The starting design was a 119-residue nanobody with no well-defined position on its target, a bacterial quercetin dioxygenase-like cupin family protein. All structures described here are computer models, and all binding outcomes are predictions drawn from them, not measurements.

Target sequence: MKRLVLAAASLLPVFAACAQQAPQAQEQQMRIQRNGSQPSQKGPADWFTGSVRIDPLTIAEDPRFGVASVTFEPGARTAWHTHPLGQTLIVTAGLGWTQCEGEAVVEIRPGDVIWCPPGHRHWHGASPGSAMTHIAIQESLNGKMVEWFEHVPDAVYLAGPAEAR

Starting nanobody: EVQLVESGGGLVQPGGSLRLSCAASGFTDILAVMSWVRQAPGKGLEWVSYILVYNDATNYADSVKGRFTISRDNSKNTLYLQMNSLRAEDTASYYCARAHVFDRTKPVWGQGTLVTVSS

Modelled complex:
């Protein structure tokens, strides 16, 4: 269950207690979130360079992980970040670039599934000339799914993938 | 900057009802979790309920389930807690909190509103 959010020394928020909660109410029924039924969210400038749109896809009442479809305009990308339990990306449209720190930039295309291991700094976004959409899936550890760091400067981003084969 | 202001606390007899409000200002990010948390006199913080802003999914602590209802009004950017069938053990300062769904360890807190359930 969800841990409570608290500012105390013991990782609060705490779900207390756990007692959880006759869980059988609404969560026992199938739910459908219709395409277009939720407002899109602009990606915050603290976390992204360029224009990014976030469409939440998580519809369970208390999910242990977050799911969103994220659309990057050409040249847009995340800041460097880590995920305490890793992140899965599934590219659904366009042409993307991604990099784990210490490795080369790699191109990613629709149908590709990318796993970024826990604690590894990485970024992802669109290529300079084409937009890209991916689904992002990351688990929560003690209320945290992501740690954000500095933005990716143009010089690092534009290094681009090694020549394709 | 997000600011949260609670209101609606007061003195009420056992079995009574109160409705708390939490007005949010300074932004409208829908990737948020809003929560009610309470602290009884001399006790630690106890989570009460939360709502996910983007899909209105809710959850409750066992101690309040069936008696309390969390809700919000998007047009007013306001979170509510309807408290029915109040008991002496519900006496506490009630705090509103808002955090991003991706990092719930960094909430913004309101200043709290006191609820006293007493004959």
């Amino acid at each position: 269950m969800k841990r409570l959010v608290l500012a105390a020394a013991s990782l609060l928020p705490v779900f207390a207690a756990c007692a959880q909660q006759a869980p059988q109410a609404q969560e026992q029924q199938m739910r459908i979130q219709r395409n277009g039924s939720q407002p899109s969210q602009k990606g915050p400038a603290d976390w992204f360079t360029g224009s990014v749109r976030i469409d939440p896809l998580t519809i369970a009442e208390d999910p242990r992980f977050g799911v969103a479809s994220v659309t990057f305009e050409p040249g847009a990308r995340t800041a460097w970040h880590t995920h305490p339990l890793g992140q899965t990306l599934i590219v659904t449209a366009g042409l993307g670039w991604t990099q784990c720190e210490g490795e080369a930039v790699v191109e990613i295309r629709p149908g590709d599934v990318i796993w970024c291991p826990p604690g590894h700094r990485h970024w992802h976004g669109a290529s300079p000339g084409s937009a890209m959409t991916h689904i992002a899936i990351q688990e929560s550890l003690n209320g945290k799914m992501v740690e954000w760091f500095e933005h990716v400067p143009d010089a690092v981003y534009l290094a681009g993938p090694a020549e394709a084969r | 900057e997000v600011q949260l202001v609670e209101s609606g606390g007061g003195l009420v007899q056992p079995g009574g009802s109160l409705r708390l409000s939490c007005a949010a200002s300074g932004f409208t990010d829908i990737l948020a979790v809003m929560s009610w948390v309470r602290q009884a006199p001399g006790k630690g913080l106890e989570w009460v309920s939360y709502i996910l802003v983007y899909n209105d999914a809710t959850n409750y602590a066992d101690s309040v389930k069936g008696r309390f209802t969390i809700s919000r009004d998007n047009s007013k950017n306001t979170l509510y807690l309807q408290m029915n069938s109040l008991r002496a053990e519900d006496t506490a300062s009630y705090y509103c909190a808002r955090a991003h769904v991706f990092d719930r360890t960094k909430p913004v807190w309101g200043q709290g509103t006191l609820v006293t359930v007493s004959s």

Residues are numbered sequentially along each chain, not by an antibody scheme. Each variant was built on and compared with the working design, the best so far.

The V101L variant, altered in CDR3, was predicted to bind about equally well. The longer side chain only grazed the target's M145, and the starting sequence remained the working design.

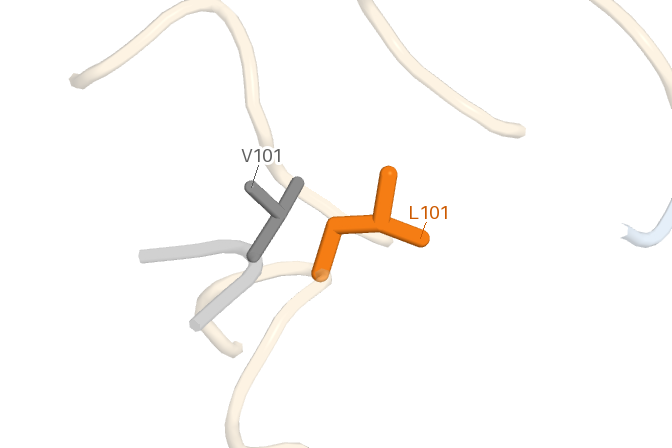
V101L, with no target residue near enough to draw; close-ups show old side chains in gray, new ones in orange and target residues in blue. Here and below, any dashes link polar atoms that lie close in one sampled model; the description keeps to bonds found in a majority of the models.

P107I, also in CDR3, gave a worse predicted binder and was dropped. Replacing proline frees the backbone, but neither version had a reliable pose from which to read a cause.

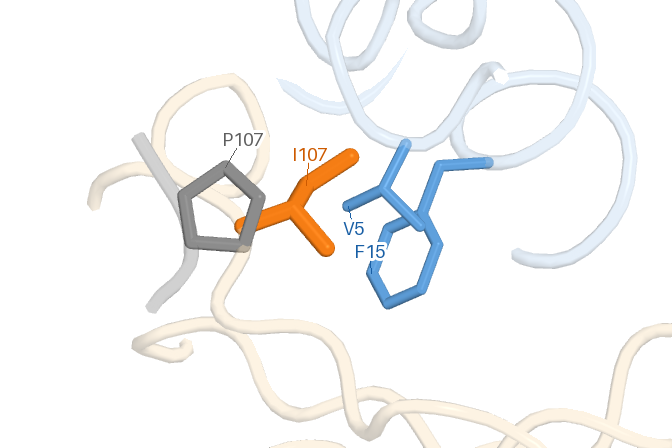
P107I with target residues V5 and F15.

With L31V in CDR1, Y50D in CDR2 and H100L in CDR3, the modeled interaction lost strength. The placement remained uncertain, no single substitution could be blamed, and none was kept.

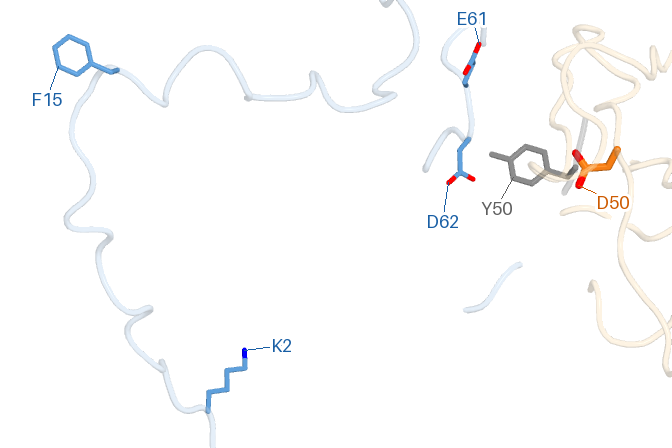
Y50D with target residues K2, F15, E61 and D62.

When D29F and L31F in CDR1 were combined with Y54R in CDR2, predicted affinity slipped. The added aromatic rings and positive charge produced no settled pose, and the set was discarded.

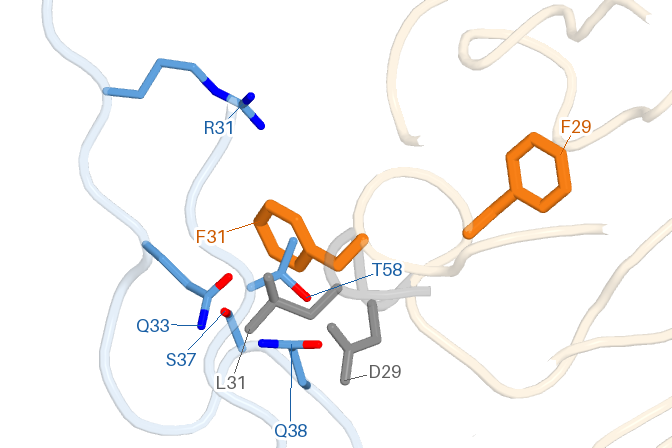
L31F and D29F near target R31, Q33, S37, Q38 and T58, with the old binder laid onto the new pose.

The effect of L31I was to boost predicted binding, and it was carried forward. The nanobody now had a defined position, with I31 packed against the target's Q41, I54 and P56 and a backbone hydrogen bond linking it to Q41. Leucine and isoleucine are isomers of similar hydrophobicity, so the gain presumably came from shape.

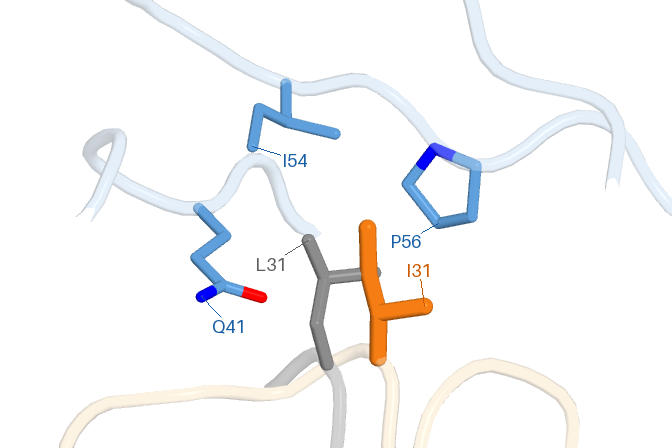
L31I with target residues Q41, I54 and P56.

The F102W variant, changed in CDR3, was expected to bind better and became the working design. Phenylalanine had rested on the target's M145 and shared a backbone hydrogen bond with it. Tryptophan preserved both, reached the target's W47 and I54, and added backbone pairing with its V146. The larger ring probably covered this hydrophobic patch more fully. Elsewhere, binder S35 met target F15.

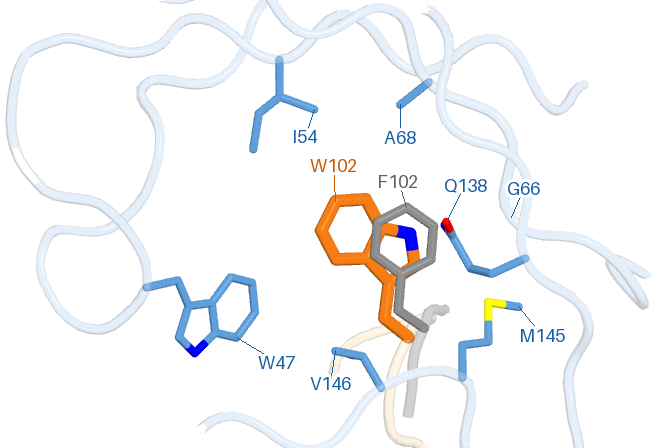
F102W with target residues W47, I54, G66, A68, Q138, M145 and V146.

Together, A97L, D103N and P107I in CDR3 made a far worse predicted binder and were rejected. Binder A97 and P107 had lain against target F15, while D103 had formed a salt bridge with target K144, despite the like charge of target E147 nearby. The variant had no reliable pose. Loss of the charge pair was a plausible cause, but the other substitutions could also have contributed.

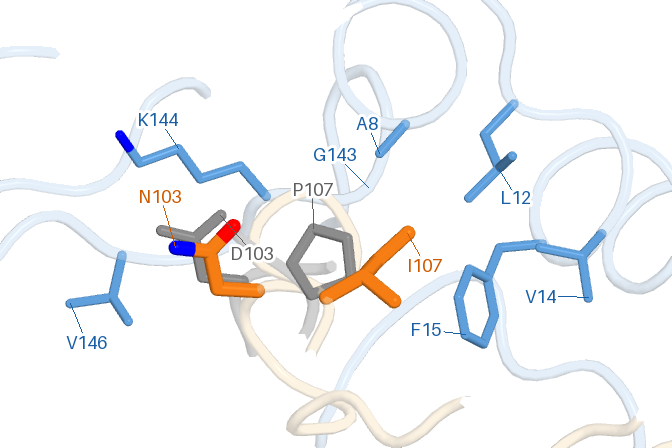
D103N and P107I with target residues A8, L12, V14, F15, G143, K144 and V146.

With D29E in CDR1, the computed interaction kept about the same strength. Glutamate packed against the target's Q41, which the shorter aspartate had only brushed. However, the pose shifted, and binder S35, A99 and P107 left target F15. Gain and loss may have canceled, and D29 was retained.

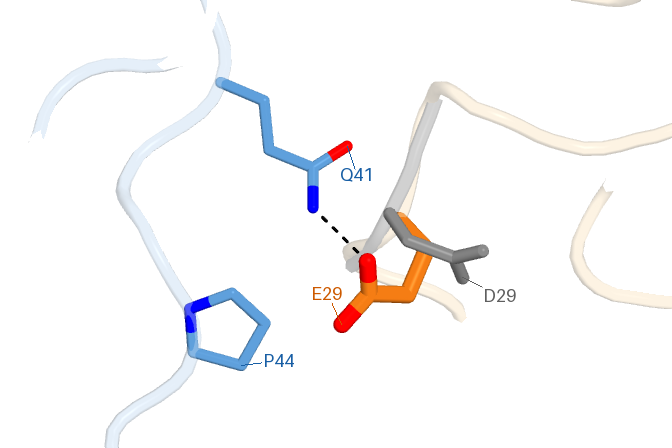
D29E with target residues Q41 and P44.

When D103L was made alone, predicted affinity fell steeply. Leucine resembles aspartate in outline but has no charge to pair with the target's K144, and the defined pose disappeared. This pointed to the salt bridge as an anchor, and D103 stayed.

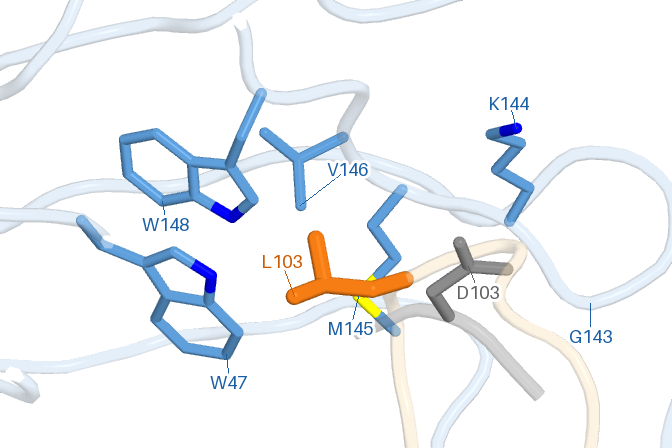
D103L, laid onto the earlier pose, near target W47, G143, K144, M145, V146 and W148.

The I31M substitution left predicted binding much as it was and was not adopted. Methionine covered the same target residues, Q41, I54 and P56, without the backbone hydrogen bond to Q41. Nearby contacts were traded: binder Y50, for example, switched its hydrogen bond from target E61 to D62. The site evidently tolerated a flexible nonpolar chain.

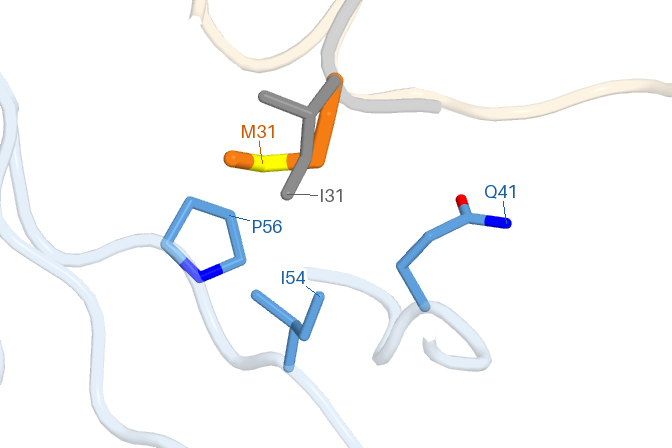
I31M with target residues Q41, I54 and P56.

The variant combining Y54F in CDR2 with V101F and R104L in CDR3 was predicted to bind better, and all three were carried forward. At binder position 54, removing the hydroxyl cost a hydrogen bond to the backbone of target T58, but F54 packed on the target's P56 and T58 and gained a backbone hydrogen bond with its Q38. Binder F101 lay against target T58, P63 and M145, where valine had made only glancing contact. Binder L104 gave up arginine's hydrogen bond to the backbone of target P63 while keeping the packing on F15 and G143 and the backbone pairing with G143. Broader nonpolar contact may have outweighed the lost bonds, though no substitution could be credited individually.

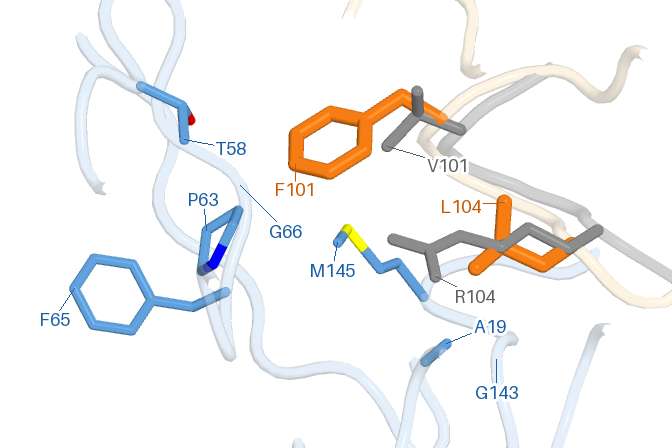
R104L and V101F with target residues A19, T58, P63, F65, G66, G143 and M145.

N55S, in CDR2, gave about as good a predicted binder as the working design. Asparagine's hydrogen bond to the backbone of target T58 gave way to a backbone hydrogen bond with target R31 and packing on I59, while binder I31 lost its bond to target Q41. The exchange appeared even, and N55 remained.

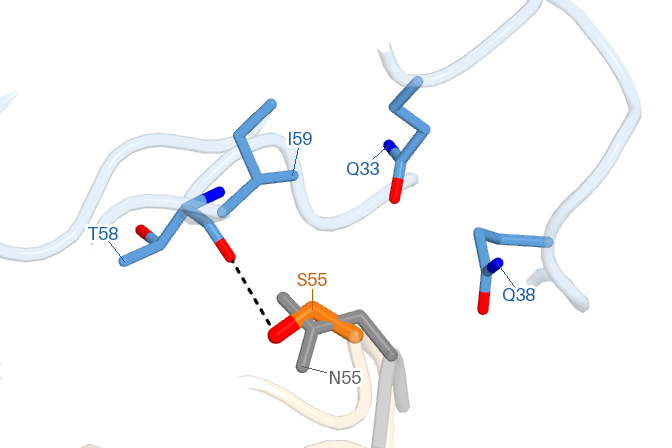
N55S with target residues Q33, Q38, T58 and I59.

With L52I, also in CDR2, the modeled interaction gained strength, and the substitution was kept. Both residues packed on the target's P63, so the contacts did not explain the gain. Isoleucine's branching near the backbone may have steadied the loop.

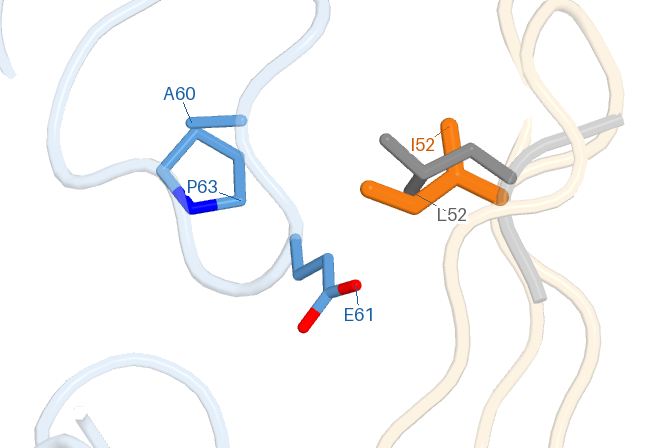
L52I with target residues A60, E61 and P63.

When I31K was introduced, predicted affinity dropped sharply. Isoleucine had been packed against the target's Q41 and I54, and with lysine no dependable pose remained. Since the similarly long methionine had been tolerated, charge on a largely nonpolar surface was the likelier problem. I31 was retained.

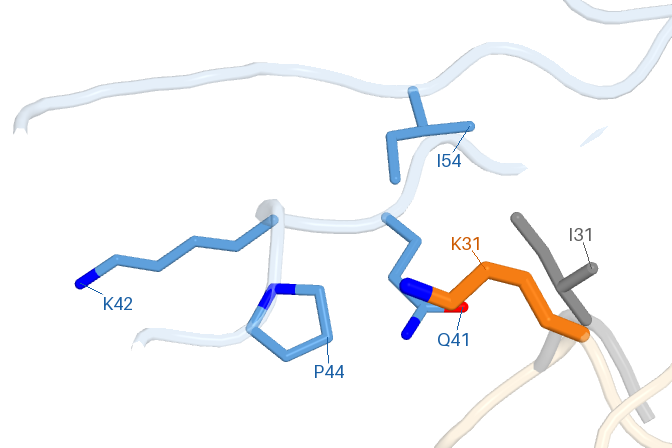
I31K, laid onto the earlier pose, near target Q41, K42, P44 and I54.

The effect of D103F was to reduce predicted binding greatly, and it was rejected. The salt bridge to target K144 was lost along with the defined pose. An aromatic ring, useful at neighboring binder position 102, apparently could not stand in for the carboxylate.

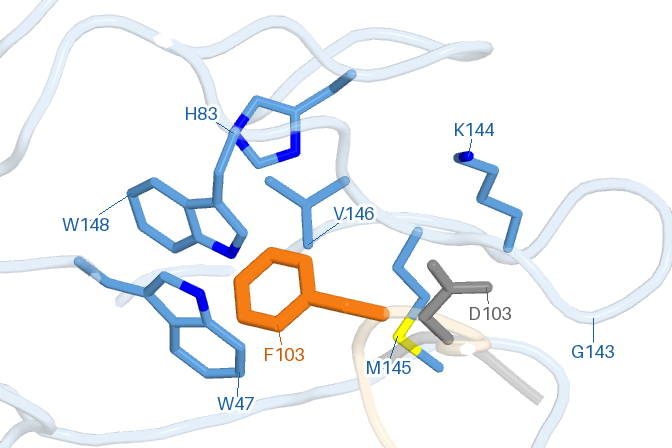
D103F, laid onto the earlier pose, near target W47, H83, G143, K144, M145, V146 and W148.

The variant carrying D29N and I30R in CDR1 and F54L in CDR2 was expected to bind far worse and was discarded. Binder N29, like aspartate, made only light contact. Binder R30 kept the backbone hydrogen bond with target Q41 but lost isoleucine's packing on P39 and Q41, while binder L54 left target T58 and touched Q38, P56 and I59. In addition, binder I31 slid from target I54 to P56, and binder Y50 lost its bond to target D62. Disturbed packing across both loops may explain the decline, which could not be assigned to one substitution.

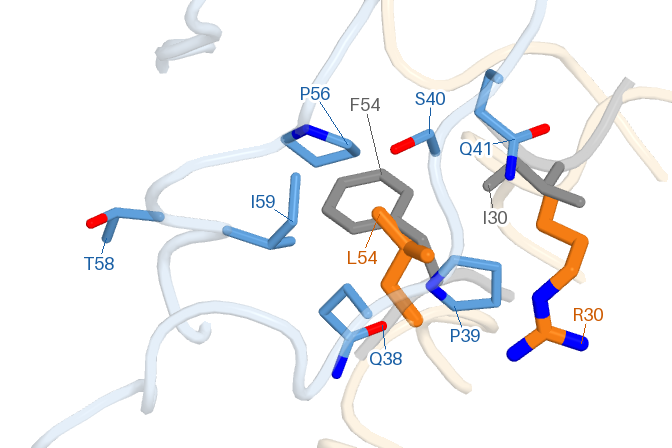
F54L and I30R with target residues Q38, P39, S40, Q41, P56, T58 and I59.

A57V, in CDR2, gave a predicted binder on a par with the working design. Alanine and valine both rested on the target's E61, so the extra bulk found no new partner, and A57 stayed.

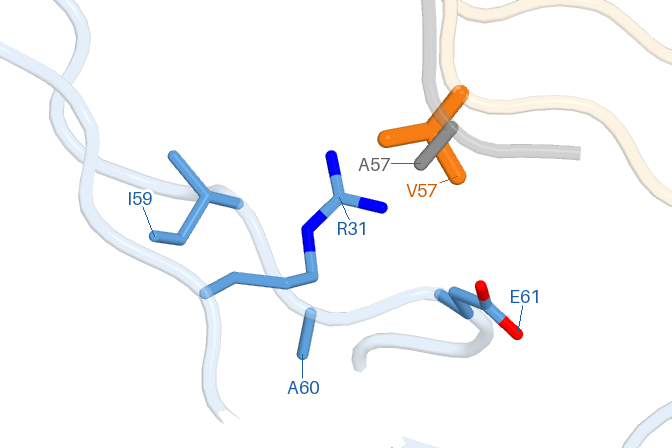
A57V with target residues R31, I59, A60 and E61.

The best design overall carried L31I, L52I, Y54F, V101F, F102W and R104L. It was predicted to bind far better than the starting nanobody, although its modeled interface was only moderately certain.

Final nanobody: EVQLVESGGGLVQPGGSLRLSCAASGFTDIIAVMSWVRQAPGKGLEWVSYIIVFNDATNYADSVKGRFTISRDNSKNTLYLQMNSLRAEDTASYYCARAHFWDLTKPVWGQGTLVTVSS

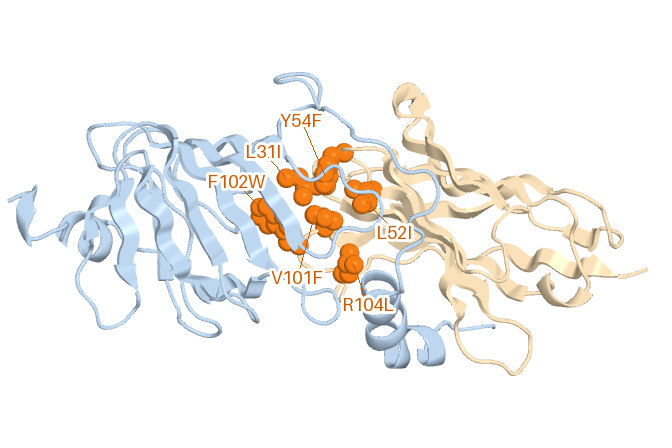
The final complex, with the target pale blue, the binder pale orange and side chains differing from the start as orange spheres.

For this target, the predictions favored a hydrophobic CDR3 anchored by a charge pair. Binder position 102 did best with tryptophan, spread over target W47, I54, M145, V146 and W148, and position 103 with aspartate facing target K144. Flanking them, phenylalanine at 101 and leucine at 104, adopted together with phenylalanine at 54, covered the target's T58, P63, M145 and F15. Backbone hydrogen bonds to target G143 and M145 completed this core.

In CDR1, the models favored isoleucine at 30 and isoleucine or methionine at 31, against the surface formed by target P39, Q41 and I54. In CDR2, they favored isoleucine at 52 against target P63, with Y50 hydrogen bonding to target E61 and D62. Binder positions 29, 55 and 57 tolerated conservative substitutions without predicted gain. The clearest things to avoid were removing the negative charge at binder position 103 and placing a positive one at 31.